The target is a PIN domain-containing protein from Nostocales.

Target sequence: MTDDQVALIGAIRQEILSGIRNFEQFTRLRDYLRAFPDLELMSEDYELAAEFFNICRSKGIQGSNTDFLICAVAHRRSYSILSTDNDFQNFLVHIPIILLPVEG

Starting binder sequence: MTEKEKKERKKRLKKLAEEYKKEVEKYKKEGKEASLAVLLMAAIVELIEIKLGQGEFLFIIPNPSEEMKEVLRVFEEILKQ

Predicted starting complex, target first:
Amino acid sequence: MTDDQVALIGAIRQEILSGIRNFEQFTRLRDYLRAFPDLELMSEDYELAAEFFNICRSKGIQGSNTDFLICAVAHRRSYSILSTDNDFQNFLVHIPIILLPVEG
Amino acid sequence: MTEKEKKERKKRLKKLAEEYKKEVEKYKKEGKEASLAVLLMAAIVELIEIKLGQGEFLFIIPNPSEEMKEVLRVFEEILKQ
């Protein structure tokens, strides 16, 4: 039986957890996220993330370094991105990412 | 969306968070891990509940199964704003 894969990068794991002040909530979410491995980052991931940042910025589209890092990691591996952040729809216009389809 | 509709959505999200939490506990009692789709939804609704609907998150999903696609469909319905 092939399980689905869900992955993060370390910076995103940190970002998700860092805003949680309640210890029980922190622990519960941390434990859920432990099922999802962090992808290994290569120099090429950081370089491509910088390229994506520059492309979007030249079009007036703002994003964090972390946003473009996950874009680069996912792109280099042909993986899809799931996000609640509508900014990724703006990124999609200019850089080659795949966002998960939500309606069939 | 009306304030009434926003309140109903928030109530639904809270109920879903409790349901997924119970599902994860059920697997744990059986000495098993819940599926990654269940764990993903548990994480997502917990994060949204903690951040009062303002939670942003980012996940990488290489090859979503049909179960994962169903979970994501439910998720989109909750976040349709």

All structures and binding outcomes described here are computed predictions, not measurements.

Round 1 introduces L72M/R73K, and predicted affinity is lower. Binder Met72, in helix 3, rests against target Leu82 as the leucine did, while position 73 has no stable target contact with either side chain. Binder Leu36 loses target Phe36, but the local contacts do not explain the drop. The starting design remains the running best.

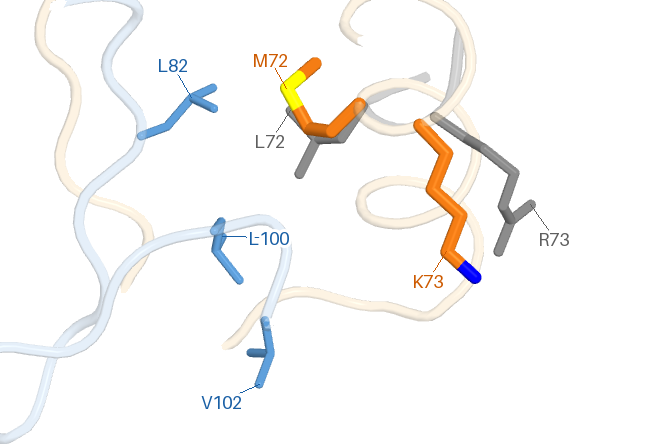
L72M/R73K near target Leu82, Leu100 and Val102, with old side chains in gray, new ones in orange and target residues in blue. Only one of the repeated predictions is pictured each time, with dashes for its possible hydrogen bonds; the description keeps to bonds found in a majority of the models.

Round 2, K21R/A42P/L47V/L72I, ranks far lower and yields no reliable complex. In the running best, binder helix 2 places Ala42 against target Tyr32 and Leu47 against target Ile16 and Leu29. Proline may disrupt this helix and valine may fall short of the hydrophobic patch, although the mutations cannot be separated.

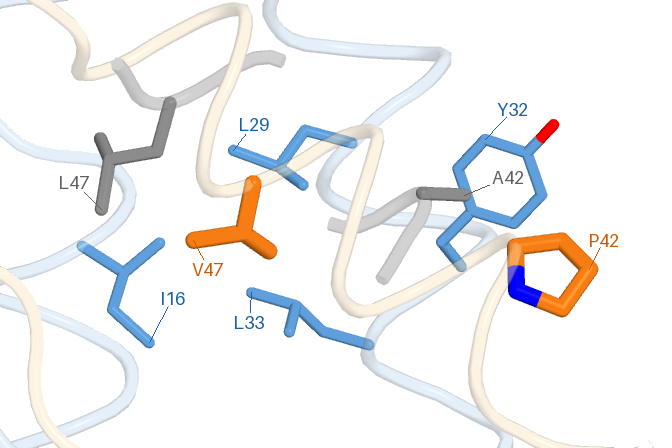
L47V and A42P with target Ile16, Leu29, Tyr32 and Leu33.

With L36Q/I50F in round 3, predicted affinity is higher, and both mutations enter the running best. Binder Gln36, in helix 2, keeps the leucine's contacts with target Asp4 and Phe36 and adds hydrogen bonds to the backbone of target Val6 and Ala35. Binder Phe50 meets target Ile20 and Gln25, as isoleucine did. The amide's bonds are the likelier source of the gain, though neither mutation is tested alone.

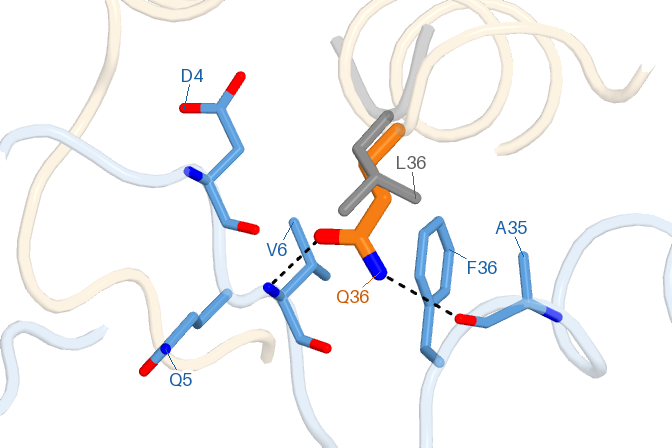
L36Q with target Asp4, Gln5, Val6, Ala35 and Phe36.

Round 4 tests K21F/V24L/Q54H/I60V and ranks far lower. Binder Phe21 and Leu24, in helix 1, both lie against target Tyr32, and binder His54 only grazes the target. In the binder's strand, Val60 loses the side-chain contact with target Tyr79, and its backbone pairs with target Ser80 instead of Ala7. A poorer strand fit may contribute.

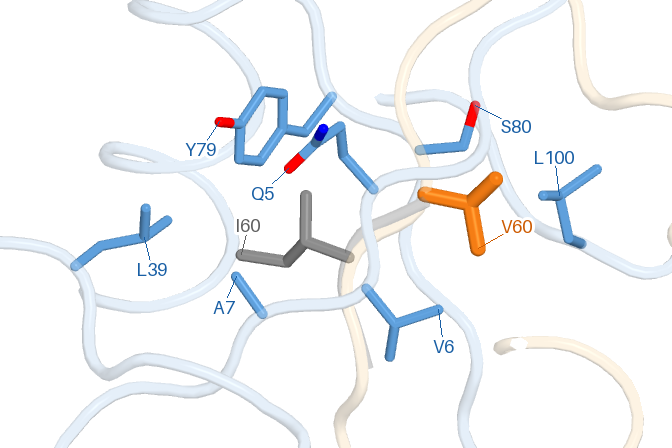
I60V with target Ala7, Tyr79, Ser80 and neighboring residues.

L40I/A42F/F59Q/L79I, in round 5, gives much lower predicted affinity and no dependable binding mode. In the running best, binder Phe59 projects from the strand into a hydrophobic pocket of target Val6, Leu8, Leu33, Phe36 and Leu82. Polar glutamine probably suits it poorly, while the helix 2 mutations may disturb the adjoining contacts.

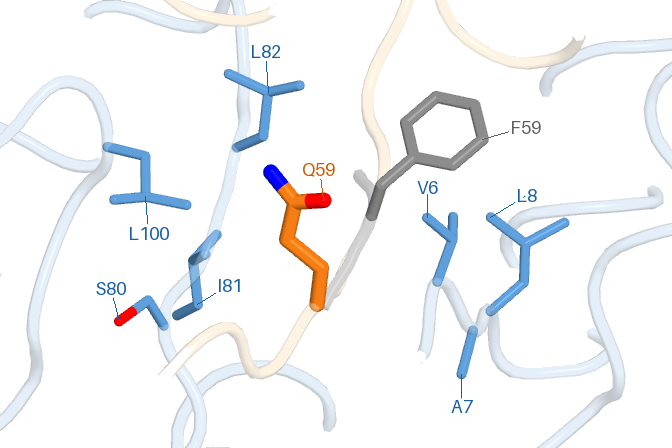
F59Q laid onto the earlier design's pose, with target Val6, Leu8 and Leu82.

Round 6, F59Y/P62K, ranks about level with the running best and is not carried forward. Binder Tyr59 occupies the same pocket and also reaches target Ile16. Just past the strand, binder Lys62 supplies the backbone NH that proline lacks, pairs with target Gln5, and hydrogen-bonds to the backbone of target Arg77. Gains and losses may cancel.

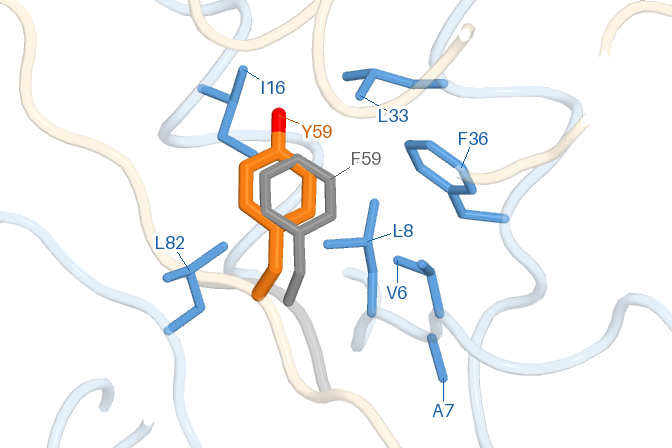
F59Y with target Val6, Leu8, Ile16, Leu33 and Phe36.

Round 7 makes L39V/F75A, and predicted affinity is much lower. Binder Val39 keeps target Phe36 and adds Tyr32 and Ala35, whereas Ala75 in helix 3 gives up the phenylalanine's contacts with target Leu82 and Thr84. The lost hydrophobic bulk, or valine's weak helix propensity, could be responsible.

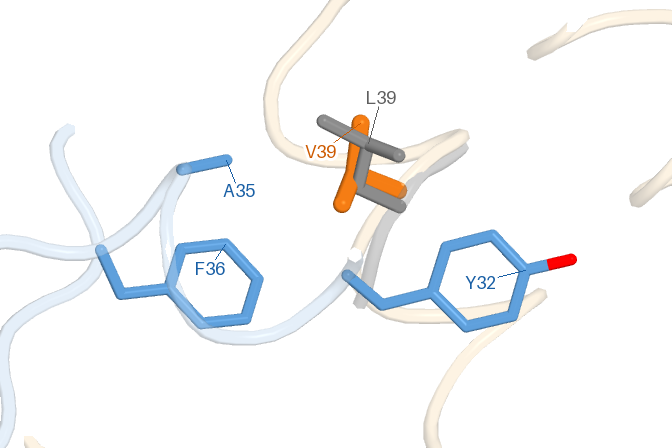
L39V with target Tyr32, Ala35 and Phe36.

In round 8, E46G/K51E/F57Y/L58I ranks lower. Binder Gly46 removes the salt bridge to target Arg28 and may loosen helix 2, while Glu51 makes no lasting contact. Binder Tyr57 gains backbone bonds to target Thr84 but leaves Ile16, and binder Ile58 loses target Ile12. The missing salt bridge is one plausible cause.

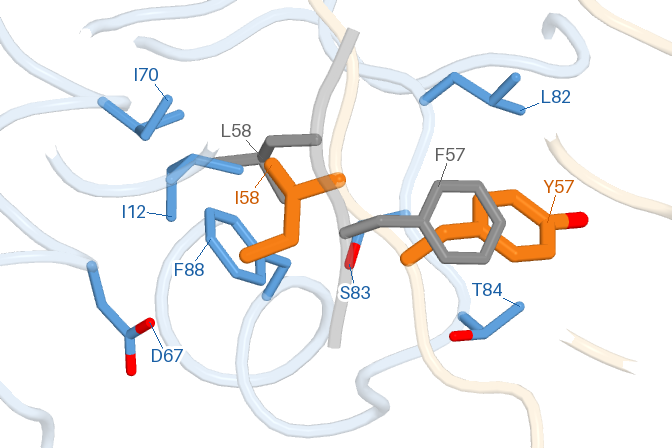
L58I and F57Y with target Ile12, Ile70, Thr84 and Phe88.

Round 9 combines I44K/L47G/E56L/L79W and ranks far lower, with no trustworthy complex. Replacing binder Glu56 removes a like charge beside target Asp85, but any benefit is hidden. Glycine strips away the binder side chain that met target Ile16 and Leu29, and Lys44 puts a charge at a formerly hydrophobic helix position; either could be costly.

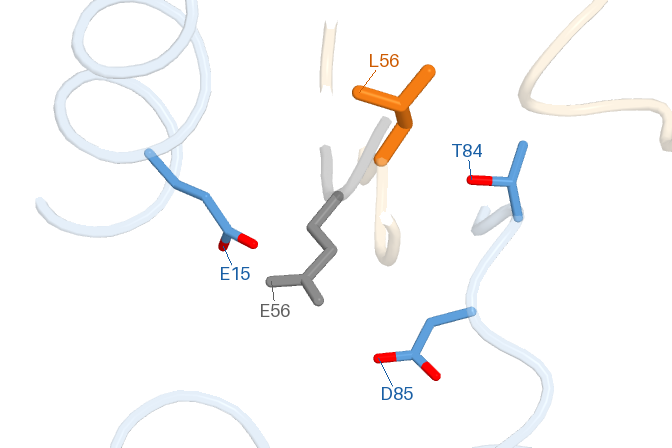
E56L with target Glu15, Thr84 and Asp85.

Round 10 introduces A42L/L58A/I60L/P62K, and predicted affinity is higher, making this the running best. Binder Leu60 keeps its backbone pairing with target Ala7, and its side chain now meets Ala7 and Ala74 as well as Tyr79. Binder Lys62 repeats its round 6 hydrogen bonds. Despite its size, binder Ala58 still touches target Ile70 and Phe88, and binder Leu42 covers target Tyr32. A better-seated strand may explain the combined gain.

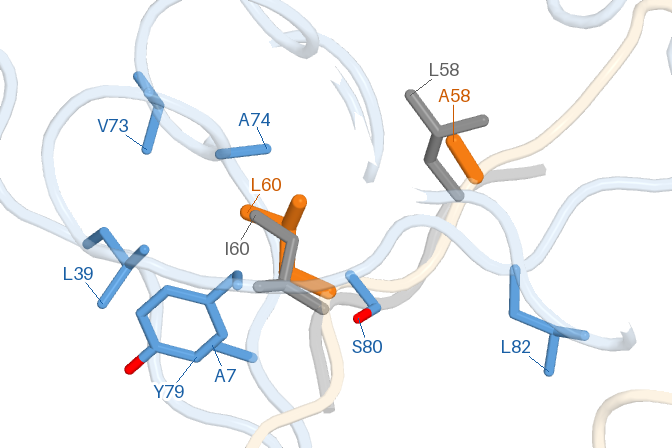
I60L and L58A with target Ala7, Ala74, Tyr79 and neighboring residues.

F57M/F59Y ranks lower in round 11. Binder Met57, in the loop before the strand, retains target Ile16 and Thr84, and Tyr59 keeps the phenylalanine's pocket contacts. Binder Leu40 loses target Val6, but little else accounts for the result. Burying a hydroxyl may carry a cost, which would also fit round 6 if Lys62 offset it there.

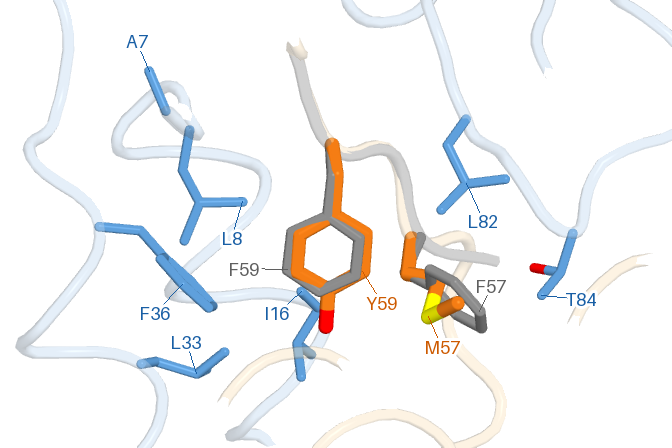
F59Y and F57M with target Leu8, Ile16, Leu33, Phe36 and Thr84.

Round 12 tests F59R/L79I, and predicted affinity is far lower. Binder Arg59 preserves backbone pairing with target Leu82 but, of the pocket residues, contacts only Leu8. Binder position 79 loses only marginal contacts. A charge in the hydrophobic pocket is the likely problem, although L79I accompanies both this mutation and F59Q.

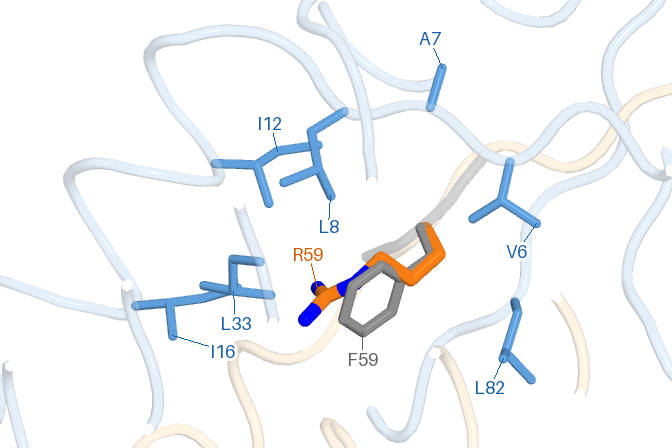
F59R with target Val6, Leu8, Leu33 and Leu82.

Round 13, Q36F/E46D/M68N/F75S, ranks much lower. Binder Phe36 cannot make the glutamine's hydrogen bonds to the backbone of target Gln5, Val6 and Ala35, and Asn68 in helix 3 loses target Gln5 and Val6. Binder Asp46 keeps the salt bridge, and position 75 has no stable contact before or after. Weaker anchoring of the target's N-terminal segment probably contributes.

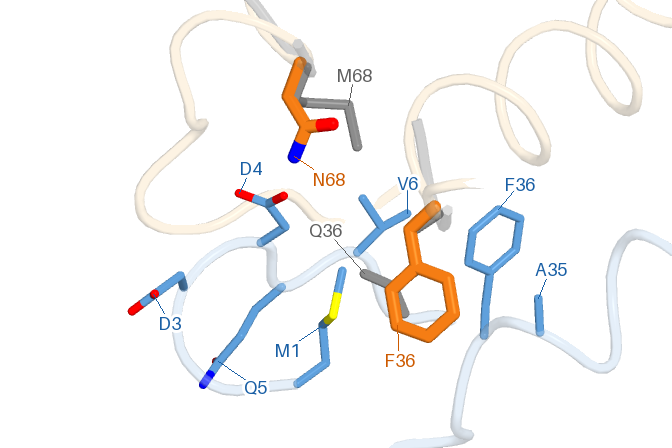
Q36F and M68N with target Gln5, Val6, Ala35 and Phe36.

For K21Q/F57E/L60T/K62T in round 14, predicted affinity is far lower and no reliable complex emerges. Binder Glu57 puts a charge where phenylalanine met target Ile16. Threonine probably cannot replace binder Leu60 against target Ala74 and Tyr79, or match the reach of binder Lys62 toward target Arg77.

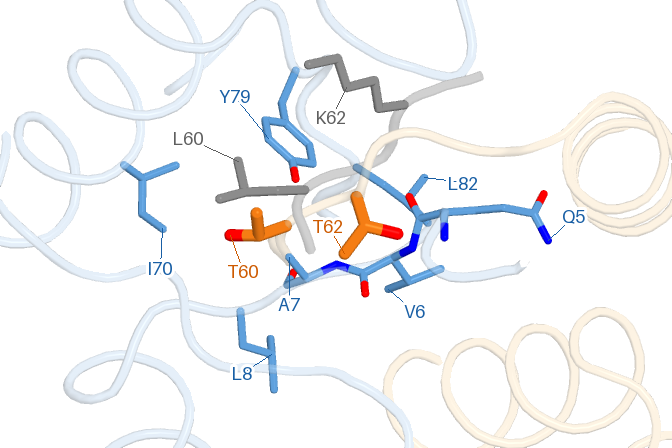
L60T and K62T laid onto the earlier design's pose, with target Gln5, Ala7 and Tyr79.

Round 15 makes Q36F/L72F and ranks lower. Binder Phe72 adds target Leu100 to its Leu82 contact, but binder Phe36 again forfeits the glutamine's hydrogen bonds, and nearby binder Leu39 and Leu40 lose contacts. Together with rounds 3 and 13, this suggests a preference for a hydrogen-bonding side chain at position 36.

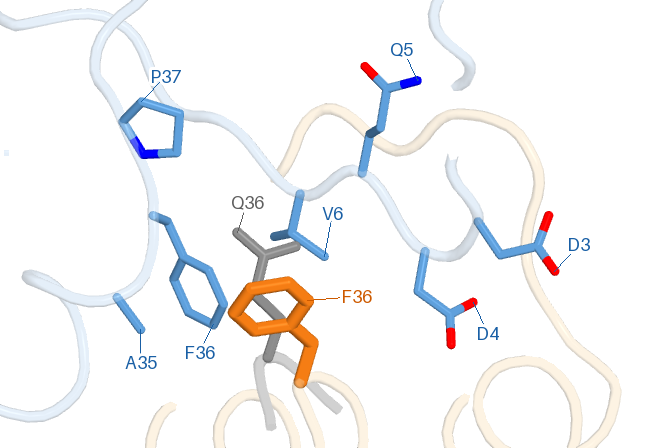
Q36F with target Asp4, Val6, Ala35 and Phe36.

L40I/E46R/F50N/I61L, in round 16, ranks far lower. Binder Arg46 replaces the salt bridge with a positive charge near target Arg28, and Leu61 in the strand loses target Leu82. Binder Ile40 and Asn50 keep their predecessors' contacts, while Gln36 loses hydrogen bonds. The charge reversal is a plausible contributor.

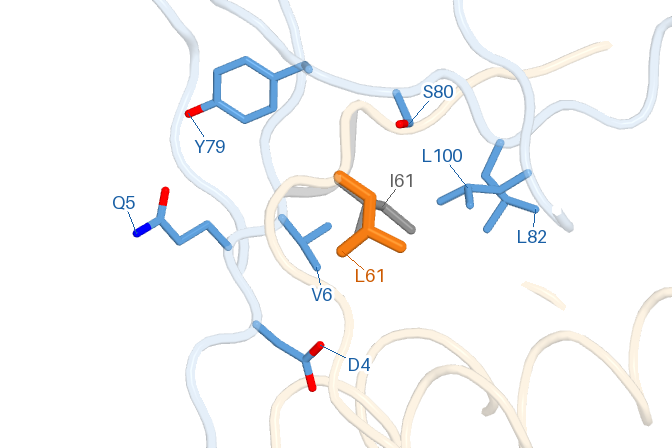
I61L with target Val6, Ser80, Leu82 and Leu100.

Round 17 introduces E23K/F50A; predicted affinity is higher, and the pair joins the running best. Binder position 23 has no stable target contact either way. Binder Ala50 touches target Ile20 as well as Gln25, and binder Glu46 gains target Leu29. The smaller side chain may let helix 2 settle closer, though E23K could act indirectly.

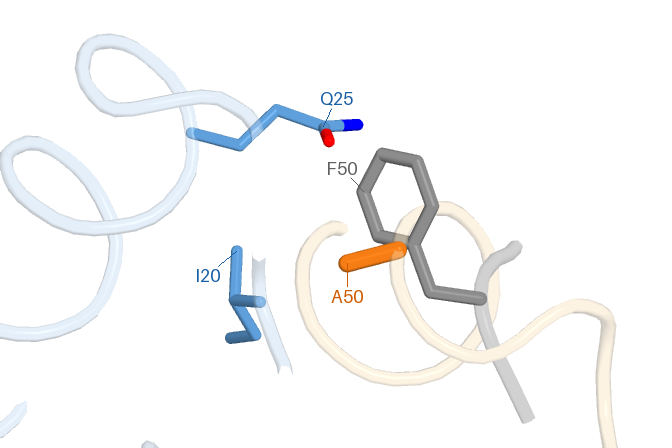
F50A with target Ile20 and Gln25.

In round 18, S35R/E76L ranks lower. Binder Arg35 only brushes target Ala35, while binder Leu76 makes fuller contact with target Pro101. Elsewhere, binder Phe57 loses target Ile16 and binder Leu72 loses target Leu100, so the peripheral gain may come at the expense of more central packing.

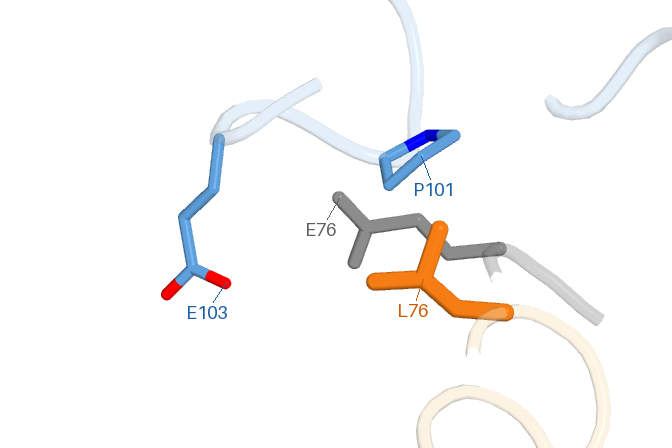
E76L with target Pro101 and Glu103.

Round 19 tests E33P/L39N/F75L/E76S, which ranks higher and becomes the running best. Binder Asn39 exchanges target Tyr32 for Phe36 and keeps Ala35. Binder Pro33 and Leu75 make no stable target contact, and Ser76 only skims target Pro101 and Glu103. The contacts offer no clear explanation, though removing a negative charge near target Glu103 may help.

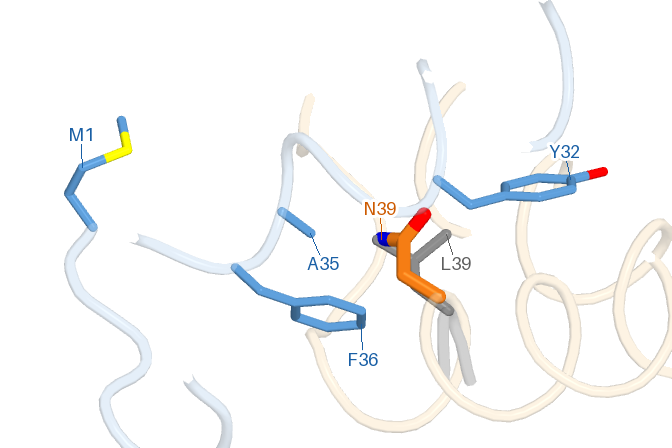
L39N with target Tyr32, Ala35 and Phe36.

The round 19 design is the overall best. It carries the mutations of rounds 3, 10, 17 and 19, with Ala50 superseding Phe50, and ranks far higher than the start, with a confidently predicted interface.

Final binder sequence: MTEKEKKERKKRLKKLAEEYKKKVEKYKKEGKPASQAVNLMLAIVELIEAKLGQGEFAFLIKNPSEEMKEVLRVLSEILKQ

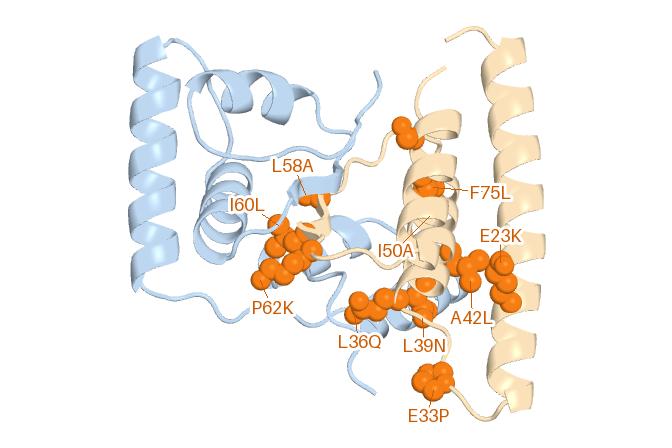
The whole final complex, with the target in pale blue, the binder in pale orange and side chains that differ from the start as orange spheres.

The predictions favor a binder strand whose backbone pairs with target Ala7, Ser80 and Leu82. Its anchor is Phe59, in the pocket of target Val6, Leu8, Ile16, Leu33 and Phe36. Around it, the favored binder residues are hydrophobic Phe57, Leu60 and Ile61, with alanine sufficient at 58 and Lys62 bonding to the backbone of target Gln5 and Arg77.

On binder helix 2, they favor Gln36 for hydrogen bonds to the target backbone, Glu46 opposite target Arg28, leucines at 40, 42 and 47 against the target's hydrophobic surface, and a small residue at 50. On helix 3, binder Met68 covers target Gln5 and Val6, and binder Leu72 covers target Leu82 and Leu100.

Because the mutations come in groups, individual preferences remain inferences. The predictions argue against polar or charged replacements at binder positions 57, 59 and 60, phenylalanine at 36, removing or reversing the charge at 46, and glycine or proline within helix 2.